Side chains at the interface of a nanobody and an HNH endonuclease

The starting design is a nanobody that lays its first binding loop, CDR1, along a strand of an HNH endonuclease from an unclassified Mesorhizobium. All structures and binding effects here are computed, not measured.

Target: MPDTEGKMSPEEQKKAIDWLNRKAPNMVCPACKHSSFAIVEHILTPQIHYGGSIIMGGPNYPQFMVVCNNCSHMLTFSAIASGVIPKDPSDGK

Starting nanobody: DVQLQESGGGLVQAGGSLRLSCAASGSTFFTYSMGWWRQAPGKEREFVARIYFLDDTELADSVKGRFTISIDSAENTLALQMNRLKPEDTAVYYCFADSSPKYWGQGTQVTVSS

Backbone model:
Amino acid sequence: MPDTEGKMSPEEQKKAIDWLNRKAPNMVCPACKHSSFAIVEHILTPQIHYGGSIIMGGPNYPQFMVVCNNCSHMLTFSAIASGVIPKDPSDGK
Amino acid sequence: DVQLQESGGGLVQAGGSLRLSCAASGSTFFTYSMGWWRQAPGKEREFVARIYFLDDTELADSVKGRFTISIDSAENTLALQMNRLKPEDTAVYYCFADSSPKYWGQGTQVTVSS
């Protein structure tokens, strides 16, 4: 669970970096081809478009993000599908 | 292989300033923060400063108000501006990247003479 400032816990941070090292050990930035990235310490949840409305409590797609240290290109990954945070057990039985 | 390379160390008179830089090179790596540690002769390594994404910084109490850590986005390097240096700041300064595993530079000597 994130802390009161929305930062990933130490366990979540370890899961994210271990997952990246396992799945993306040779990743290069698609824009500039450099290979050094900062991991953003927050989980991001983009707003679903409901035609101009905001609906709370619907489905969401939590993401963690890495940022290229050379050109600032941002890349996101599913926080749930990567296992960084657990699947919500109240969602789909 | 990831390599961290420090530069900017040297000899300076007490009250003077130095600016250290650290550049990363090599294979793909991911890090939460980068920073500086130092080791004086006969002492253990001690934390100096750390910076997270979006310029969230931490500094050791002994250097607050004198040292500033930053990312130079034009040069893509980590920097440590050291002002009002004291003889007690004499140490080897190491760049580090908080990754898995953690990466360390080779170190750069800073000597502050009275």

Numbering runs sequentially along each chain, and substitutions are always in the binder. Binder Phe29 and Thr31 make backbone hydrogen bonds with target Ser35, Phe37 and Ile39, while binder Phe30 and Tyr32 reach toward a helix. CDR2 sits near target Val40 and Glu41, and CDR3 near Ile17.

Round 1 makes Gly26Arg, Thr28Glu and Phe30Leu. Gly26 grazes target Ser35, Thr28 rests on the loop from Pro25 to Met27, and Phe30 nestles among Leu20, Met27, Phe37, Ile39 and Val66. Predicted affinity stands far below that of the start. No reliable pose emerges to show which change is responsible.

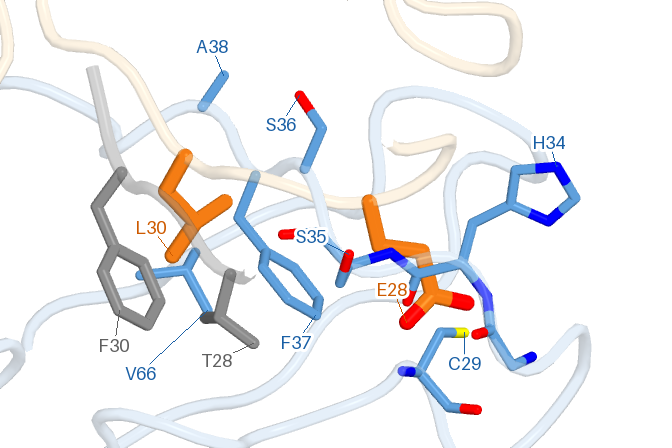
Phe30Leu and Thr28Glu are overlaid on the earlier pose near target Ser35 and Phe37, with old side chains gray, new ones orange and target residues blue. Only one of the repeated predictions is pictured each time, with dashes for its possible hydrogen bonds; the discussion ignores those that don't recur across predictions.

Round 2 tries Phe30His in that hydrophobic pocket, Thr31Ile along the strand, and Asp56Gly, which removes a negative charge near target Glu41. The variant is a much weaker predicted binder than the start, still the current lead. It cannot be placed with confidence, perhaps because histidine is too polar for the pocket.

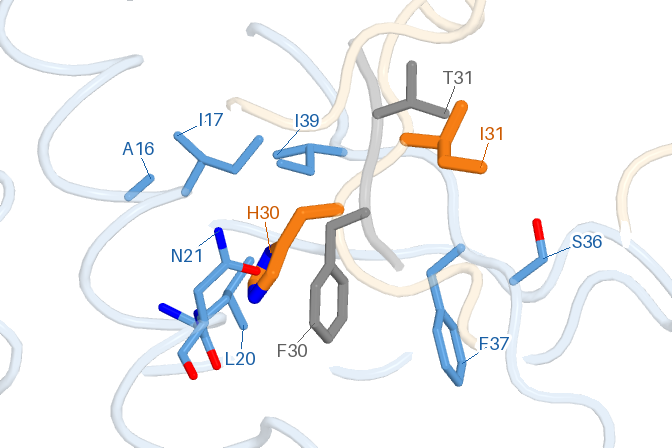
Phe30His and Thr31Ile are overlaid on the earlier pose near target Leu20 and Phe37.

Round 3 makes Glu58Asp and Lys102Asp, at positions without steady target contacts. The pair appears inconsequential for predicted binding and is not kept. Asp102 forms a salt bridge with target Lys14, but losses elsewhere, including Tyr32's hydrogen bond to target Gln13, may offset it.

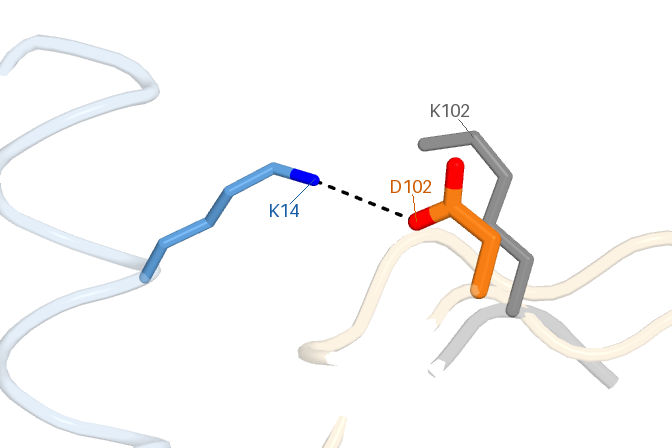
Lys102Asp is shown with target Lys14.

Round 4 combines Thr31Arg along the strand with Ser100His, where serine touches target Ile17 and bonds through its backbone to Asn21. The modelled interaction keeps about the strength of the current lead, which stays. Arg31 retains the strand pairing, which needs only backbone atoms, and adds contact with target Ala38; His100 keeps Ile17 but loses Asn21.

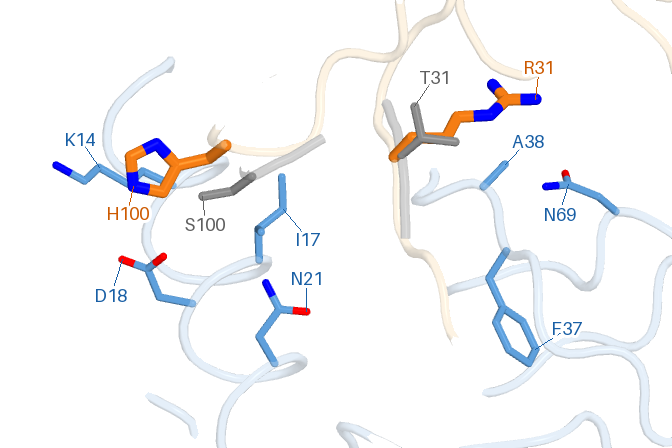
Thr31Arg and Ser100His are shown with target Ile17, Asn21 and Ala38.

Round 5 makes Thr28Phe against the target loop, Phe30Tyr in the pocket, and Ser99Phe, where serine grazes target Ile17. Computed affinity stands far below that of the current lead. No dependable pose results; three enlarged side chains may crowd the interface.

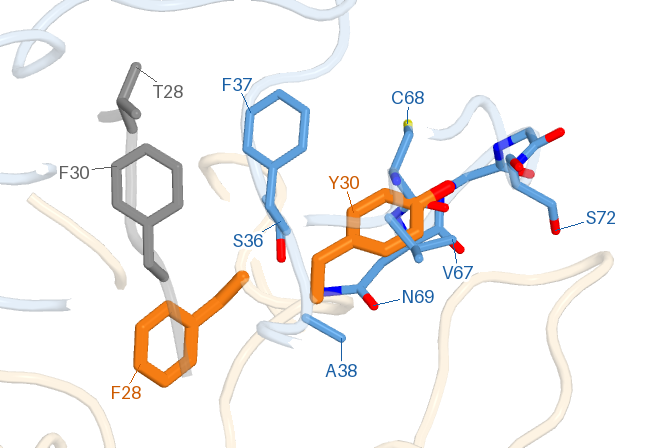
Phe30Tyr and Thr28Phe are overlaid on the earlier pose near target Phe37 and Asn69.

Round 6 pairs Phe30Leu in the pocket with Ser100Glu beside target Ile17 and Asn21. This variant is a far weaker predicted binder, and its placement is uncertain. Both Leu30 variants fare badly, suggesting a poorer fit to the pocket, though neither isolates leucine.

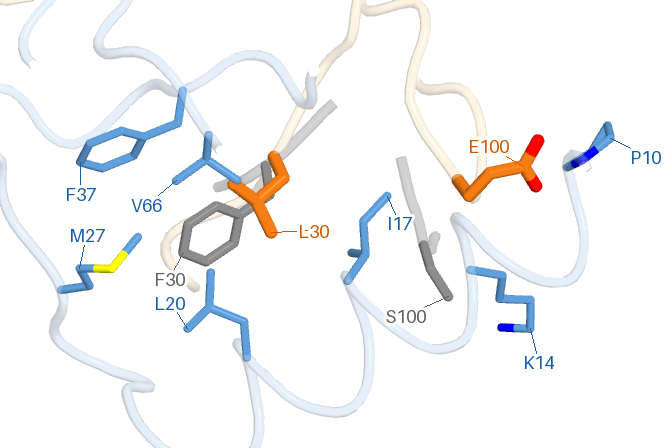
Phe30Leu and Ser100Glu are shown with target Lys14, Leu20 and Phe37.

Round 7 makes Phe30Glu in the pocket, Tyr52Leu against target Glu41, and Ser99Phe near Ile17. The set appears strongly detrimental to predicted binding. It yields no trustworthy pose, and the cost of burying a charge among hydrophobic residues is a plausible contributor.

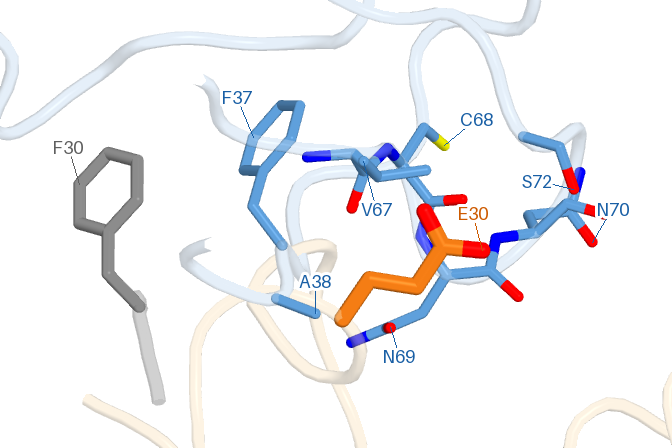
Phe30Glu is overlaid on the earlier pose near target Phe37 and Val67.

Round 8 makes Tyr32Asp alone. The tyrosine touches target Met8, Gln13, Ile17 and Ile39 and hydrogen-bonds to the Gln13 backbone. The modelled interaction loses much of its strength. No convincing pose remains, probably because a short, charged side chain cannot cover this largely nonpolar patch.

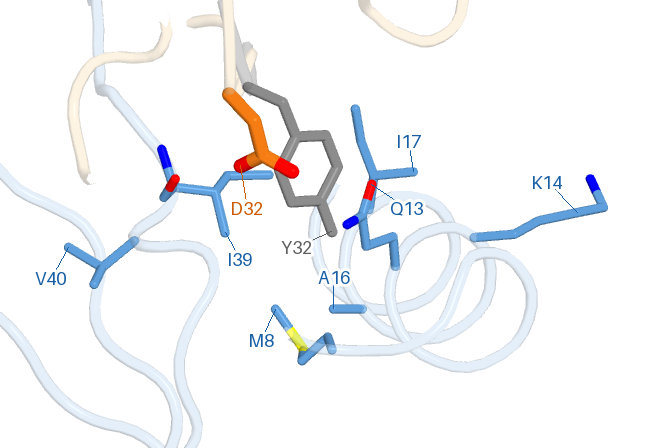
Tyr32Asp is overlaid on the earlier pose near target Met8, Gln13, Ile17 and Ile39.

Round 9 tries Tyr32Ile on that patch, Phe53Tyr where the ring meets target Val40 and Val67, and Lys102Asp where lysine has no steady partner. Predicted affinity stands above that of the current lead, and all three carry forward. Ile32 touches target Gln13, Lys14 and Ile39, and Tyr53 hydrogen-bonds to Glu41. Binder Asp102 and Asp98 both form salt bridges with target Lys14. These polar pairings may explain the gain, although Lys102Asp brings no net benefit alongside Glu58Asp in round 3.

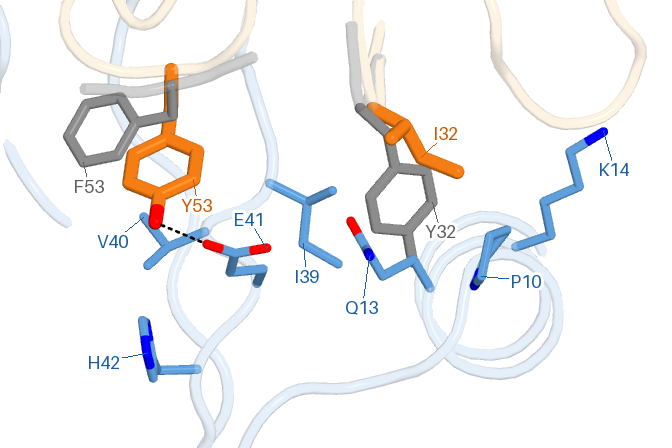
Tyr32Ile and Phe53Tyr are shown with target Gln13, Lys14, Ile39 and Glu41.

Round 10 makes Gly26Ile, at a position now without steady target contact. The variant is a stronger predicted binder and becomes the current lead. Ile26 has no steady partner either, so its own contacts do not explain the gain. It may act by restricting a flexible loop: binder Ser27 gains a backbone hydrogen bond to target Ser35, and binder Thr28 and Ile71 meet target Pro25 and Asn69, respectively.

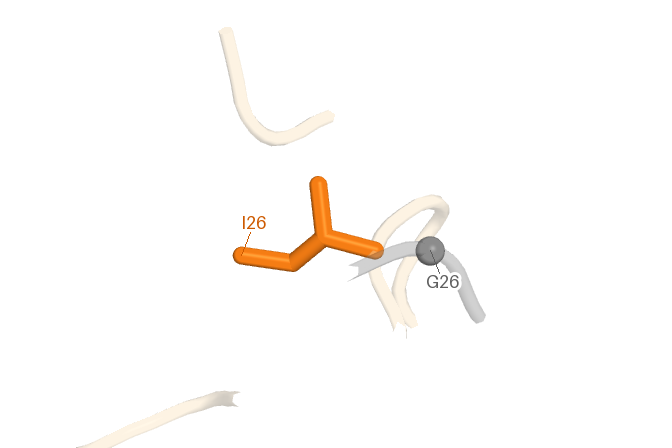
Gly26Ile is shown with no target residue close enough to draw.

Round 11 makes Ile32Thr, Ser100Thr and Asp102Arg. All three old residues contact target Lys14, and Ser100 now also hydrogen-bonds to Asp18. Together the substitutions appear highly detrimental to modelled binding. Both salt bridges and the Asp18 bond disappear, and Thr32 no longer touches Lys14. Arginine is probably a poor neighbour for this positive target residue.

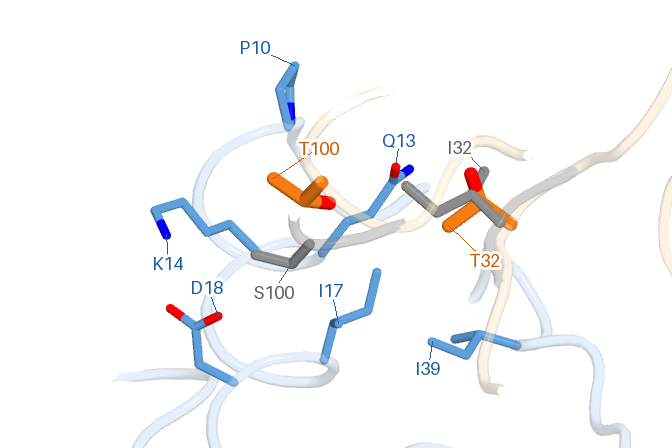
Ile32Thr and Ser100Thr are shown with target Lys14, Asp18 and Ile39.

Round 12 makes Leu54Phe against target Val67 and Met74, plus Ser99Asp and Ser100Leu beside target Lys14 and Ile17. The predicted interaction weakens greatly. Phe54 adds contacts with target Val40 and Met65, but Leu100 gives up Ile17 and the Asp18 hydrogen bond. Disruption along the helix may outweigh the added packing.

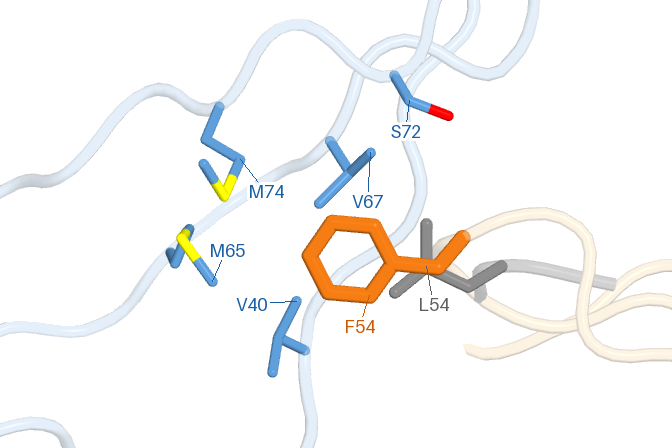
Leu54Phe is shown with target Val40, Met65, Val67 and Met74.

Round 13 makes Ile32Arg, where isoleucine meets target Gln13, Lys14 and Ile39, and Asp102Trp at the Lys14 salt bridge. Computed affinity stands below that of the current lead. Arg32 hydrogen-bonds to Gln13 but leaves Ile39, and Trp102 only brushes Lys14. The new bond apparently cannot repay the lost packing and charge pairing.

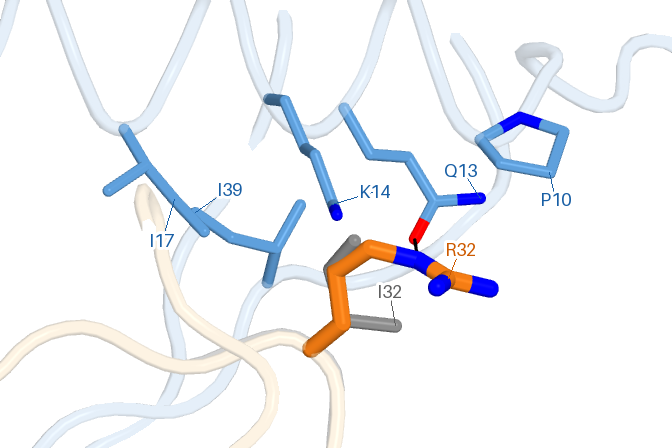
Ile32Arg is shown with target Pro10, Gln13 and Ile39.

Round 14 makes Thr28Val, Phe30Ile and Tyr53Phe. Thr28 hydrogen-bonds to the target backbone at Pro25 and Met27, Phe30 fills the pocket, and Tyr53 bonds to Glu41. The variant is a weaker predicted binder. Val28 and Ile30 keep their packing partners, but the hydrogen bonds from positions 28 and 53 vanish, suggesting that the hydroxyls matter.

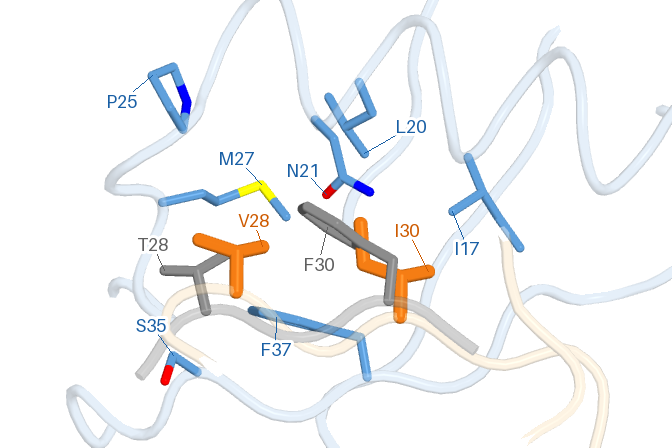
Phe30Ile and Thr28Val are shown with target Leu20, Pro25, Met27 and Phe37.

Round 15 pairs Phe30Tyr, among target Ile17, Leu20, Met27 and Phe37, with Asp98Glu at a salt bridge to Lys14. The pair appears beneficial to predicted binding, and both carry forward. Tyr30 keeps the packing and adds a hydrogen bond to the target Ala24 backbone, while Glu98 merely grazes Pro10 and Lys14. Tyrosine seems the likelier contributor, although it is not isolated. Its poor showing in round 5 may reflect different companion substitutions and a different lead.

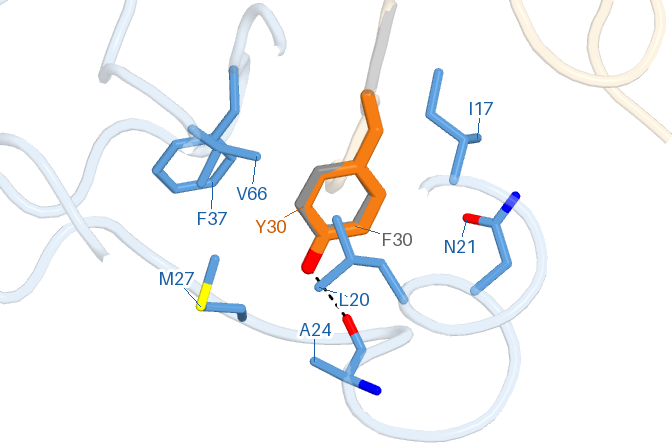
Phe30Tyr is shown with target Leu20, Ala24, Met27 and Phe37.

Round 16 makes Tyr30Ala in the pocket and Tyr53Ile against target Ile39, Val40 and Glu41. The modelled interaction loses a great deal of strength against the current lead. Ala30 reaches only target Ile17, and Ile53 lies on Ala38, Val40 and Val67. An underfilled pocket and the loss of both tyrosines' hydrogen bonds are likely causes.

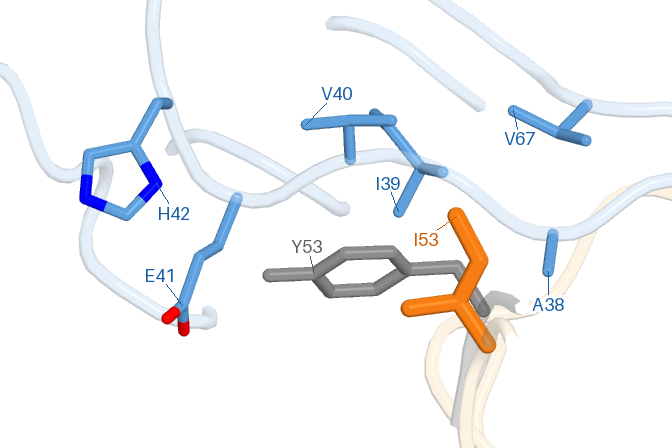
Tyr53Ile is shown with target Ala38, Val40, Glu41 and Val67.

Round 17 makes Tyr53Leu alone, replacing the partner of target Glu41. Predicted affinity stands far below that of the current lead. Leu53 touches target Ala38, Val40 and Val67 but cannot hydrogen-bond to Glu41, and binder Leu54 loses target Met74. Hydrophobic contact alone seems an inadequate replacement for the ring and its hydroxyl.

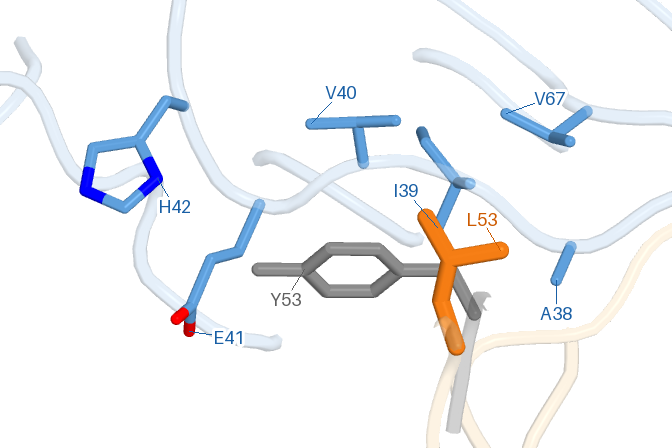
Tyr53Leu is shown with target Ala38, Val40, Glu41 and Val67.

Round 18 makes Tyr30Lys in the pocket and Asp102Arg at the salt bridge with target Lys14. The variant is a far weaker predicted binder. No reliable pose is found; a buried charge and repulsion from Lys14 could both contribute.

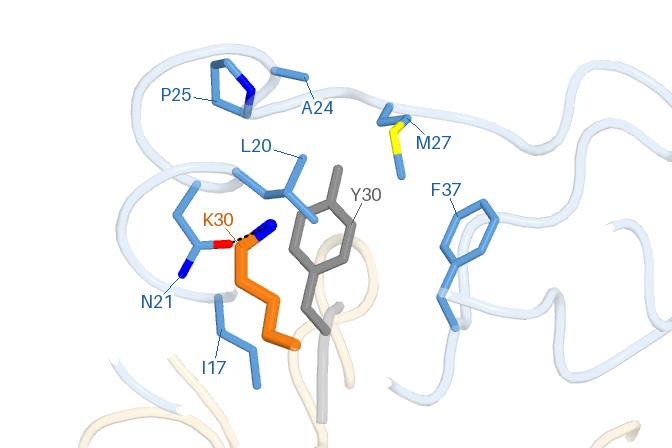
Tyr30Lys is shown with target Leu20, Met27 and Phe37.

Round 19 makes Tyr30Phe and Tyr53Phe, where the hydroxyls bond to target Ala24 and Glu41, plus Glu58Asp at a position without steady contact. The set appears detrimental to computed binding. Phe30 keeps the pocket contacts and Phe53 rests on target Val40 and Val67, so the missing hydrogen bonds are the likely cost.

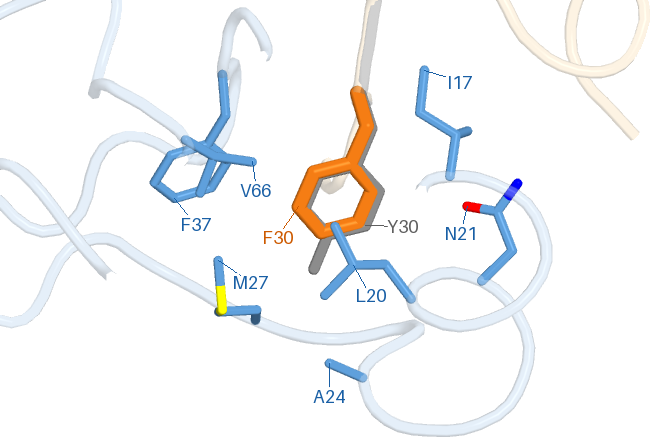
Tyr30Phe is shown with target Leu20, Ala24 and Phe37.

The best design comes from round 15 and carries Gly26Ile, Phe30Tyr, Tyr32Ile, Phe53Tyr, Asp98Glu and Lys102Asp. It is predicted to bind far better than the start, with a confidently modelled interface.

Final nanobody: DVQLQESGGGLVQAGGSLRLSCAASISTFYTISMGWWRQAPGKEREFVARIYYLDDTELADSVKGRFTISIDSAENTLALQMNRLKPEDTAVYYCFAESSPDYWGQGTQVTVSS

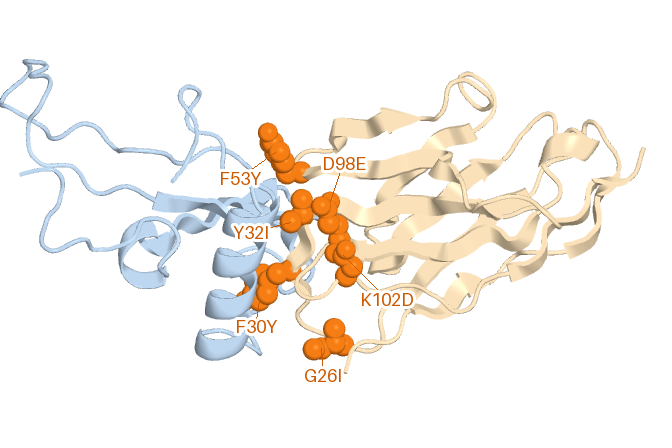
The final complex shows the target in pale blue and the binder in pale orange, with substituted side chains as orange spheres.

The predictions favor a binder whose backbone at positions 29 and 31 pairs with the target strand, with Thr28 holding the adjacent loop. They favor tyrosine at 30, filling the hydrophobic pocket and bonding to target Ala24, and tyrosine at 53, covering target Val40 and bonding to Glu41. Along the helix they favor a nonpolar side chain such as isoleucine at 32, serine at 100 beside target Asp18, and aspartate at 102 facing target Lys14. Isoleucine at 26 helps, apparently indirectly.

The predictions disfavor small or charged residues at 30, charges at 32, aliphatic residues at 53 and arginine at 102. Only Gly26Ile, Tyr32Asp and Tyr53Leu are tested alone, so the other preferences are inferred from combined substitutions and modelled contacts.